Antibody Fv design against a fungal ACB domain

A glutamate in a loop of the target, an ACB domain-containing protein from leotiomyceta, met both chains of the starting antibody Fv. Charged loop residues flanked it, and beside them ran a helix bearing lysines, a glutamine and hydrophobic side chains. All structures and outcomes described here were computed, not measured.

Target sequence: MVTQSEAFKKAAEESKQLTSKPSNEDLLEIYALYKIGTGEDVEKAPAPGGKAKLKAWQKAVDDGITVEQAQEKYVAKVEEMKTTYGFDANKQPEAVGQE

Starting Fv: VH: QVQLQQSDAELVKPGASVKISCKASGYTFTLHLMHWVKQKPEQGLEWIGYIFPLNGETKYNEKFKGKATLTADKSSSTAYMQLNSLTSEDSAVYFCKMGFSPYWGQGTTLTVSS VL: DIVMTQSQKFMSTSLGNRVSVTCKASQNVNDYVAWFQQKPGQSPKTLIYSADIRASGVPDRFTGSGSGTDFTLTINNVQSEDLAEYFCQQYYSDPRTFGGGTKLEIK

Structure prediction before any mutation:
Amino acid sequence: MVTQSEAFKKAAEESKQLTSKPSNEDLLEIYALYKIGTGEDVEKAPAPGGKAKLKAWQKAVDDGITVEQAQEKYVAKVEEMKTTYGFDANKQPEAVGQE
Amino acid sequence: QVQLQQSDAELVKPGASVKISCKASGYTFTLHLMHWVKQKPEQGLEWIGYIFPLNGETKYNEKFKGKATLTADKSSSTAYMQLNSLTSEDSAVYFCKMGFSPYWGQGTTLTVSS
Amino acid sequence: DIVMTQSQKFMSTSLGNRVSVTCKASQNVNDYVAWFQQKPGQSPKTLIYSADIRASGVPDRFTGSGSGTDFTLTINNVQSEDLAEYFCQQYYSDPRTFGGGTKLEIK
Repeated sequence: MVTQSEAFKKAAEESKQLTSKPSNEDLLEIYALYKIGTGEDVEKAPAPGGKAKLKAWQKAVDDGITVEQAQEKYVAKVEEMKTTYGFDANKQPEAVGQE
Repeated sequence: QVQLQQSDAELVKPGASVKISCKASGYTFTLHLMHWVKQKPEQGLEWIGYIFPLNGETKYNEKFKGKATLTADKSSSTAYMQLNSLTSEDSAVYFCKMGFSPYWGQGTTLTVSS
Repeated sequence: DIVMTQSQKFMSTSLGNRVSVTCKASQNVNDYVAWFQQKPGQSPKTLIYSADIRASGVPDRFTGSGSGTDFTLTINNVQSEDLAEYFCQQYYSDPRTFGGGTKLEIK
């Protein structure tokens, strides 16, 4: 069982409330961090939507990122993205970098 | 850096059992499938199965069901493969390997002889 | 079981050349193919997964291609350290199965 920090859970919610569409690079980064942070296995999960997601996820796994580090990095990256792309706490969530 | 350190070579008699270990370091042990692979000289490679250490889920090649039992100890970051009812056909080098990453264990040579 | 066939057991080449190792699946495996390198006296190392994605730290002179049933590992600018046996593997369907290997000799 993977324990998710409260900050990680909050960041996951806020990532769905950005007011402009993030770059593909940023989406791939938070996708990989989210998958590691939730404890999913890159080989066992349903096929990712395309090879770019698989490659980003596998690279983060190969770099030795831990679940705890992934959650921390995810929180930090989402905060950066809120500044870059805009954020509205009243926006209805959309799935972003979490498949 | 990622390292998979396997236990030492074994020389055993037919009918015995052996437990081969694979100690992982440098990555999050629980997040990756740990695969086991058999290599006999001139016969190539055979996939035995995997364990997902996070939840203990295993999958076996039907050929090795009953022969191999895969376990993992999260507290020591160590995967184990037990081989039962050994015969000369089980003499081989056995590897653990971590998912799609480049890293394999150094191999454990098992010799079964009377 | 899906049979992976590497029809060339042995290949010989010279430094700097390009060499291609082929692998044929007995049925469609989409792009669920990996390639491994095993140098003499060493454990295998994963080179390629998903048919054409290089594993971490693998030099870009190693490339994978193909889908369905026909797959190729291409080694450009062959180096002396590329002396090894190369195996393909399908992981589309269990049991996962390996090709019989291709030994590359550098003359």

Numbering is sequential along each chain. That glutamate, target Glu43, contacted heavy-chain Leu33, His35 and Phe100 and light-chain Arg96. Each trial was compared with the template, meaning the best design up to that point.

Trial 1. Asparagine went in place of heavy-chain His35 (CDR-H1), which hydrogen-bonded to target Glu43, and glutamate in place of heavy-chain Leu54 (CDR-H2), which lay against target Val2 and Gly39. The substitutions reduced predicted affinity. No reliable binding mode emerged. Shortening a hydrogen-bond partner and burying a charge could each have hurt, but the trial did not separate them.

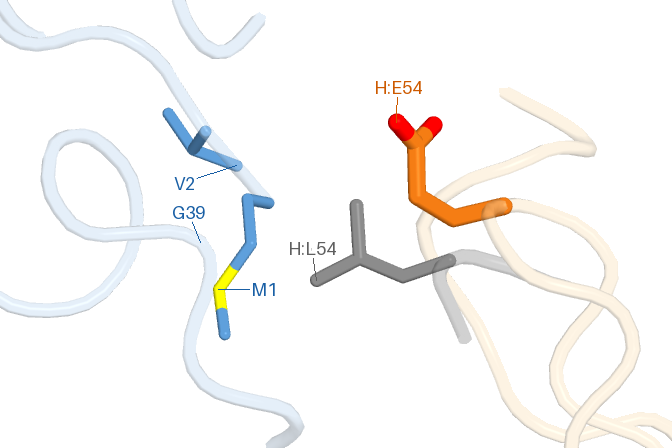
Glutamate in place of heavy-chain Leu54 near target Met1, Val2 and Gly39, with the old side chain gray, the new one orange and target residues blue. In every panel, a dashed line is a polar contact in that particular model; only those that persist from model to model count as bonds in the text.

Trial 2. Arginine went in place of heavy-chain Leu33 (CDR-H1), which rested on target Asp41 and Glu43. In the model, the binder appeared to bind far more tightly, and this became the template. Arginine kept both contacts and added a salt bridge to Asp41. Charge complementarity probably explained the gain, even though heavy-chain Glu57 now sat near the like-charged Asp41.

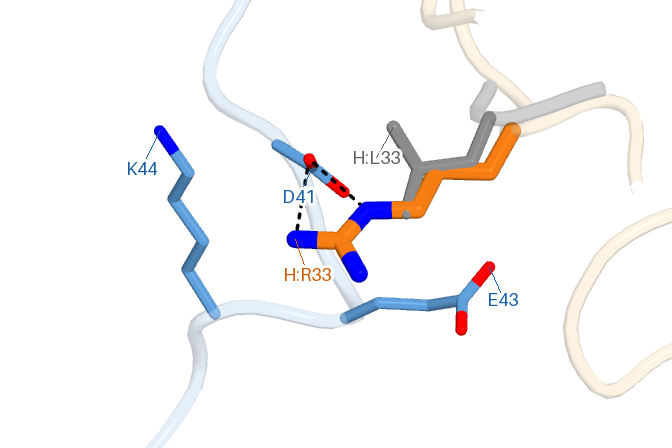
Arginine in place of heavy-chain Leu33, with target Asp41, Glu43 and Lys44.

Trial 3. Methionine went in place of light-chain Asp31 (CDR-L1), which formed a salt bridge with target Lys51. The change undermined the predicted interaction. Methionine still touched the lysine but could not pair with its charge, suggesting that contact alone was insufficient. Heavy-chain Arg33 also came near the positive target Lys44.

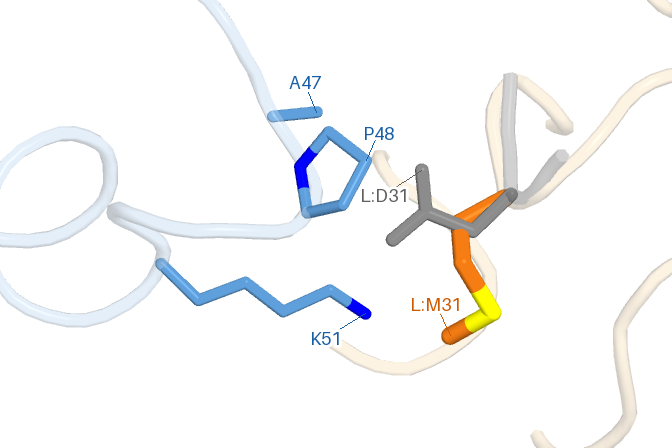
Methionine in place of light-chain Asp31, with target Ala47, Pro48 and Lys51.

Trial 4. Leucine went in place of heavy-chain Glu57 (CDR-H2), which paired with target Lys44 while lying close to target Asp41. With leucine, predicted binding weakened. The new side chain made no persistent contact, so the salt bridge had apparently been worth more than relief from the neighboring negative charge.

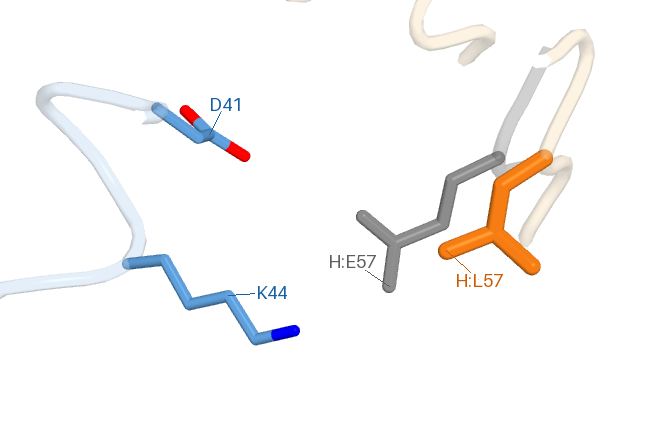
Leucine in place of heavy-chain Glu57, with target Asp41 and Lys44.

Trial 5. Tyrosine went in place of heavy-chain Phe52 (CDR-H2), whose ring lay against target Asp41. The result was a loss of predicted affinity. Tyrosine only grazed Gly39 and Asp41, and heavy-chain Leu54 left target Val2 and Gly39. The hydroxyl may have shifted the fit, and new contacts from heavy-chain Leu31 to target Val2 and heavy-chain Tyr103 to target Asp62 did not compensate.

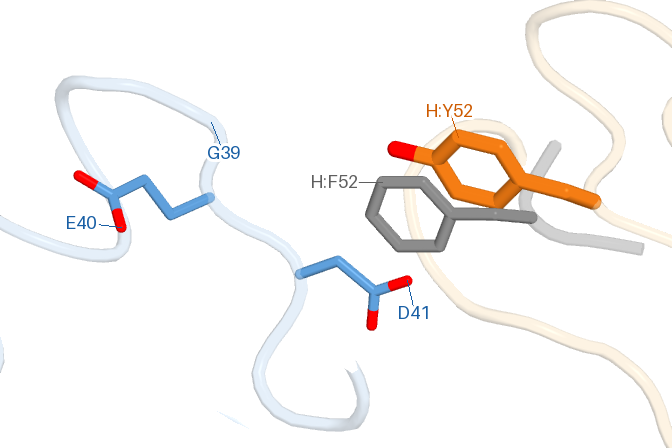
Tyrosine in place of heavy-chain Phe52, with target Gly39, Glu40 and Asp41.

Trial 6. Tyrosine went in place of heavy-chain Arg33, which touched target Glu43 and formed a salt bridge with target Asp41. This variant's predicted binding was far weaker than the template's. The complex could not be modelled with confidence. Since uncharged leucine had been accommodated here, the rigid ring's bulk probably added to the cost of losing the charge.

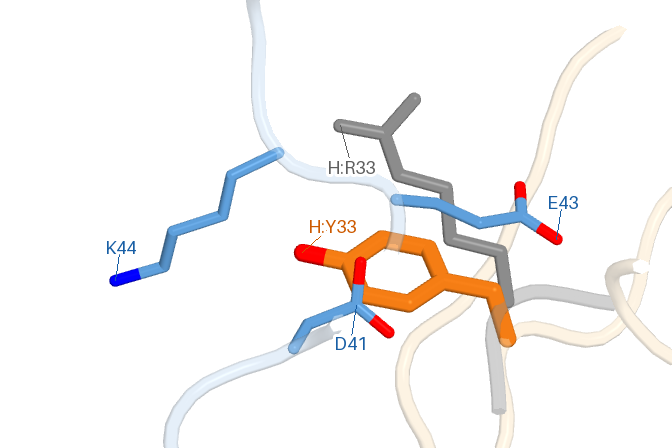
Tyrosine in place of heavy-chain Arg33, with target Asp41, Glu43 and Lys44.

Trial 7. Tryptophan went in place of heavy-chain Phe52, the ring against target Asp41. The substitution lowered predicted affinity. Tryptophan held that contact, but heavy-chain Arg33 lost its packing on Asp41, and heavy-chain Leu54 again left target Val2 and Gly39. Although heavy-chain Thr28 reached target Val67, the larger ring seemed to displace useful neighbors.

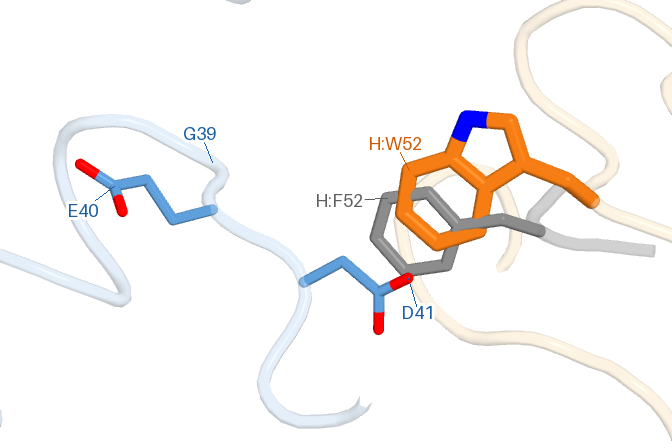
Tryptophan in place of heavy-chain Phe52, with target Gly39, Glu40 and Asp41.

Trial 8. Threonine went in place of heavy-chain Arg33, the partner of target Asp41, and arginine in place of heavy-chain Ser101 (CDR-H3), which hydrogen-bonded to target Gln58 and Asp62. The modelled binder appeared to bind much less tightly. It had no dependable placement on the target. Losing the salt bridge was a plausible cause, though crowding at position 101 could also have contributed.

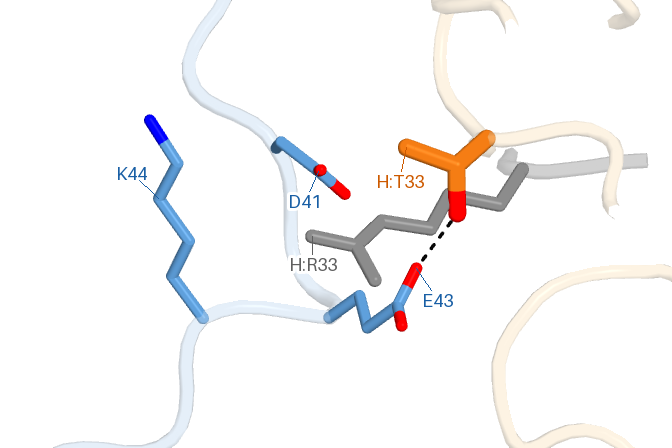
Threonine in place of heavy-chain Arg33, with target Asp41, Glu43 and Lys44.

Trial 9. Tryptophan went in place of light-chain Asp52 (CDR-L2), another salt-bridge partner of target Lys51. The change severely undermined the predicted interaction. The indole lay against the lysine without balancing its charge, and across the interface heavy-chain Leu54 lost target Val2 and Gly39. As in trial 3, Lys51 seemed to prefer a carboxylate to a nonpolar surface.

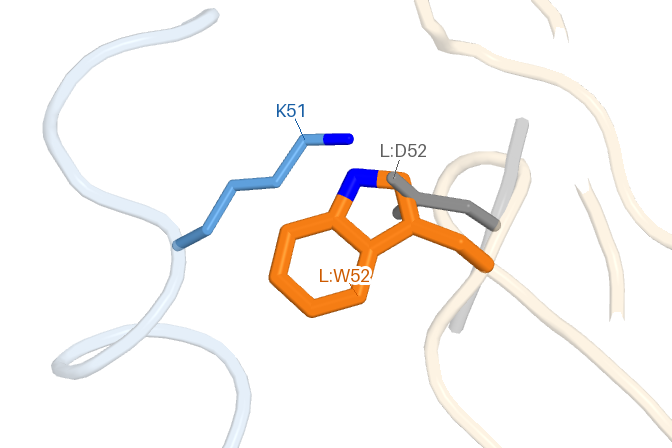
Tryptophan in place of light-chain Asp52, with target Lys51.

Trial 10. Aspartate went in place of light-chain Tyr49, a framework residue lying on target Leu54 and Gln58, and glutamate in place of light-chain Arg96 (CDR-L3), which paired with target Glu43. With both changes, predicted binding weakened. Neither new residue kept a lasting contact. Removing the ring from the helix or reversing the charge near Glu43 could have been responsible.

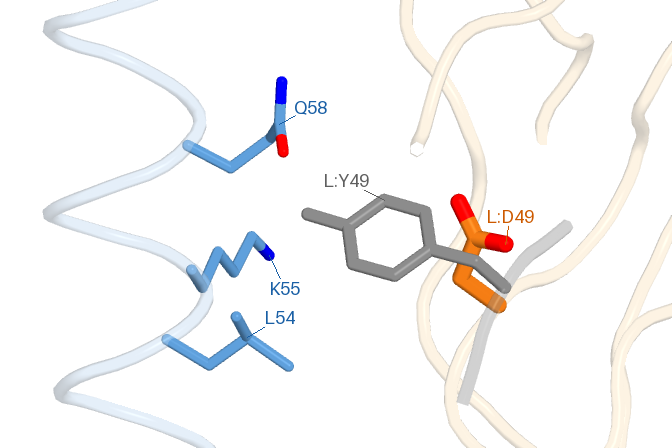
Aspartate in place of light-chain Tyr49, with target Leu54, Lys55 and Gln58.

Trial 11. Methionine went in place of heavy-chain His32 (CDR-H1), which leaned on target Val61. This brought a gain in predicted affinity, and the variant became the template. Methionine kept the contact, while heavy-chain Leu31 moved from target Val67 to Ile36 and heavy-chain Ser101 lost its hydrogen bond to target Asp62. A flexible side chain may have fitted the valine better, but the contacts did not clearly explain the gain.

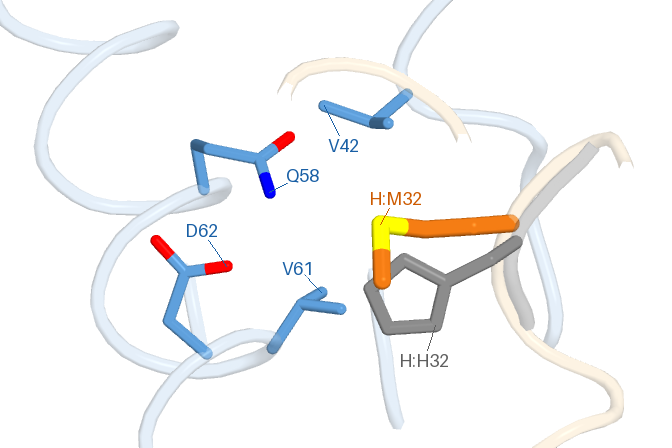
Methionine in place of heavy-chain His32, with target Val42, Gln58, Val61 and Asp62.

Trial 12. Isoleucine went in place of heavy-chain Phe52, which covered target Asp41, and aspartate in place of heavy-chain Ser101, now only brushing target Gln58 and Asp62. Predicted binding of this variant fell far below the template's. Isoleucine scarcely reached Asp41, the new aspartate sat near the like-charged Asp62, and heavy-chain Leu54 lost its target contacts. Poorer packing and repulsion may both have mattered.

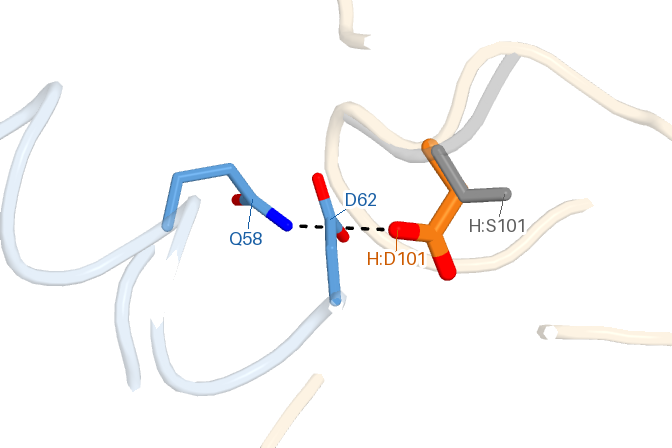
Aspartate in place of heavy-chain Ser101, with target Gln58 and Asp62.

Trial 13. Serine went in place of light-chain Ala55 (CDR-L2), which had no regular contact with the target. The substitution was about neutral for predicted affinity, and the template stayed. Serine made no lasting contact either, so its hydroxyl presumably had nothing to contribute.

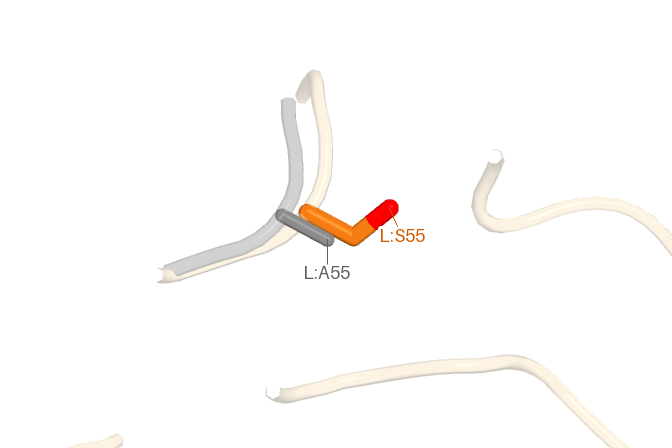
Serine in place of light-chain Ala55, with no target residue close enough to be drawn.

Trial 14. Glutamine went in place of heavy-chain Met32, which touched target Val61, and tyrosine in place of heavy-chain Phe100 (CDR-H3), which lay on target Glu43 and Gln58. In the model, the binder appeared to bind more tightly, and both changes entered the template. Glutamine retained Val61 and hydrogen-bonded to Gln58, while tyrosine extended the ring's contacts to target Val42 and Leu54. Either the added bond or the broader packing could have accounted for the gain.

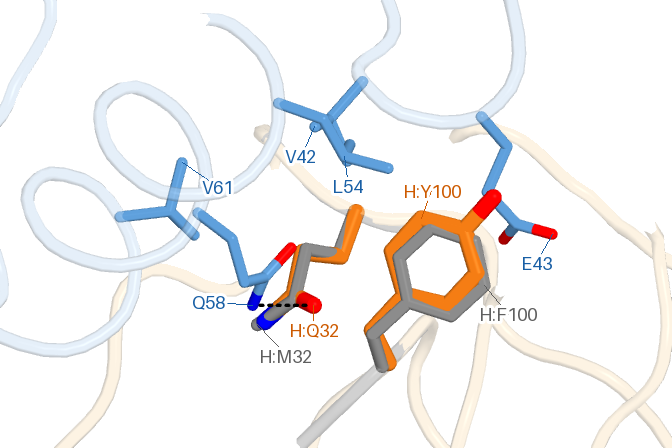
Tyrosine in place of heavy-chain Phe100 and glutamine in place of heavy-chain Met32, with target Val42, Glu43, Leu54, Gln58 and Val61.

Trial 15. Phenylalanine went in place of light-chain Arg96, the salt-bridge partner of target Glu43. The predicted interaction was essentially undisturbed, and the template kept arginine. Phenylalanine made no stable contact, but light-chain Tyr32 gained a hydrogen bond to the backbone of target Ala47. The salt bridge therefore looked dispensable here, perhaps because the heavy chain still held Glu43.

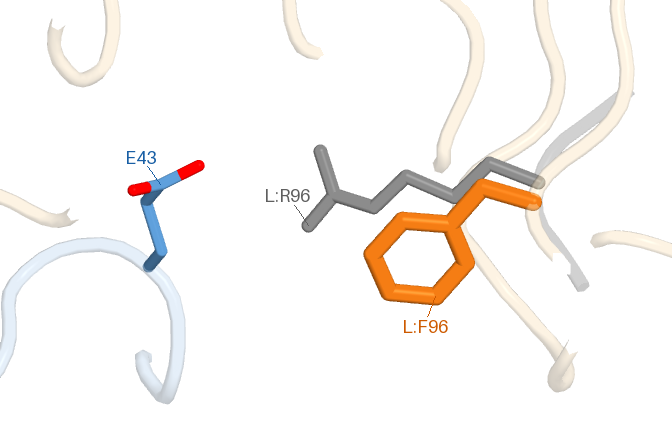
Phenylalanine in place of light-chain Arg96, with target Glu43.

Trial 16. Serine went in place of heavy-chain Tyr27 (CDR-H1), which did not consistently touch the target. Predicted binding held steady, and the template was retained. Serine likewise stayed clear of the target, suggesting that the ring had contributed little to the interface.

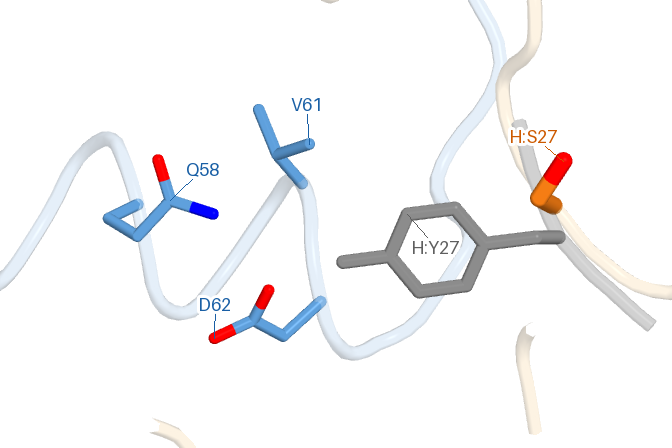
Serine in place of heavy-chain Tyr27, with target Gln58, Val61 and Asp62.

Trial 17. Glycine went in place of light-chain Ser50 (CDR-L2), whose backbone hydrogen-bonded to target Lys51. Predicted affinity came out roughly level, leaving the template unchanged. Glycine preserved the bond, as might be expected of an interaction that needs no side chain.

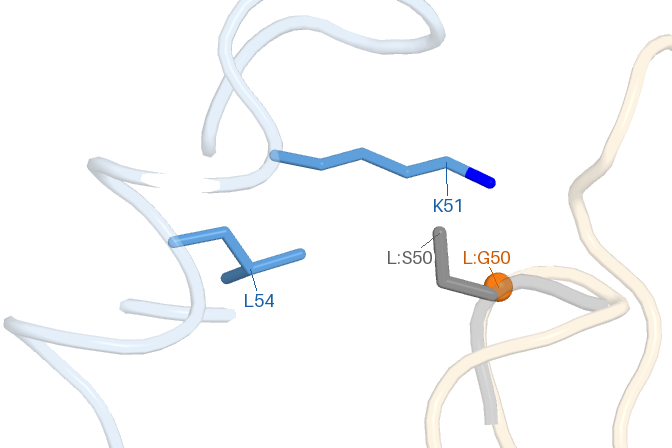
Glycine in place of light-chain Ser50, with target Lys51 and Leu54.

Trial 18. Lysine went in place of heavy-chain Asn55 (CDR-H2), which touched target Met1. This variant's predicted binding was on par with the template's, and it was not adopted. Lysine gave up Met1 and merely skimmed target Gly39, so the contact with the chain terminus probably counted for little.

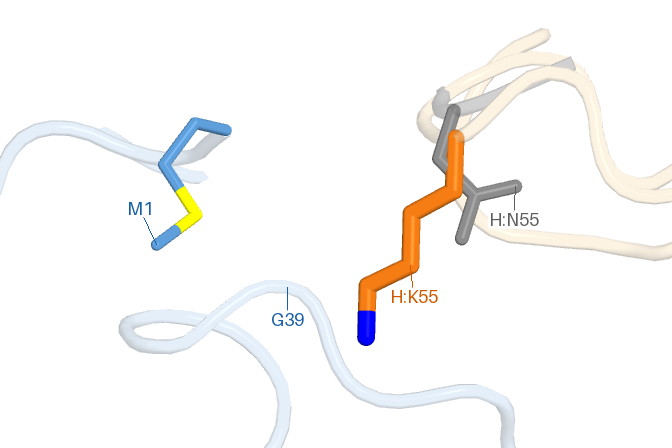
Lysine in place of heavy-chain Asn55, with target Met1 and Gly39.

The best design came from trial 14 and carried heavy-chain Gln32, Arg33 and Tyr100. Its interface was modelled with confidence, and its predicted binding was far stronger than that of the starting Fv.

Final Fv: VH: QVQLQQSDAELVKPGASVKISCKASGYTFTLQRMHWVKQKPEQGLEWIGYIFPLNGETKYNEKFKGKATLTADKSSSTAYMQLNSLTSEDSAVYFCKMGYSPYWGQGTTLTVSS VL: DIVMTQSQKFMSTSLGNRVSVTCKASQNVNDYVAWFQQKPGQSPKTLIYSADIRASGVPDRFTGSGSGTDFTLTINNVQSEDLAEYFCQQYYSDPRTFGGGTKLEIK

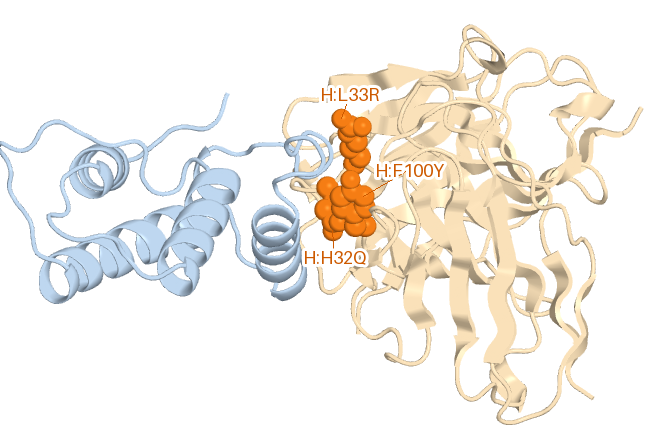
The final complex, with the target pale blue, the binder pale orange and side chains that differ from the start as orange spheres.

Against this target, the predictions favored well-placed complementary charges: heavy-chain Arg33 for target Asp41, heavy-chain Glu57 for target Lys44, and light-chain Asp31 and Asp52 for target Lys51. Along the target helix, they favored heavy-chain Gln32 and Tyr100 as a pair, giving a hydrogen bond to Gln58 and packing from Val61 across to the loop. Phenylalanine suited heavy-chain position 52 better than either larger ring. Heavy-chain His35 and Leu54 and light-chain Tyr49 seemed worth keeping, though none was changed alone. Heavy-chain positions 27 and 55 and light-chain positions 50, 55 and 96 each tolerated a replacement. The predictions argued against tyrosine at heavy-chain position 33, against nonpolar replacements for the acids facing the target's lysines and, less certainly, against arginine or aspartate at heavy-chain position 101.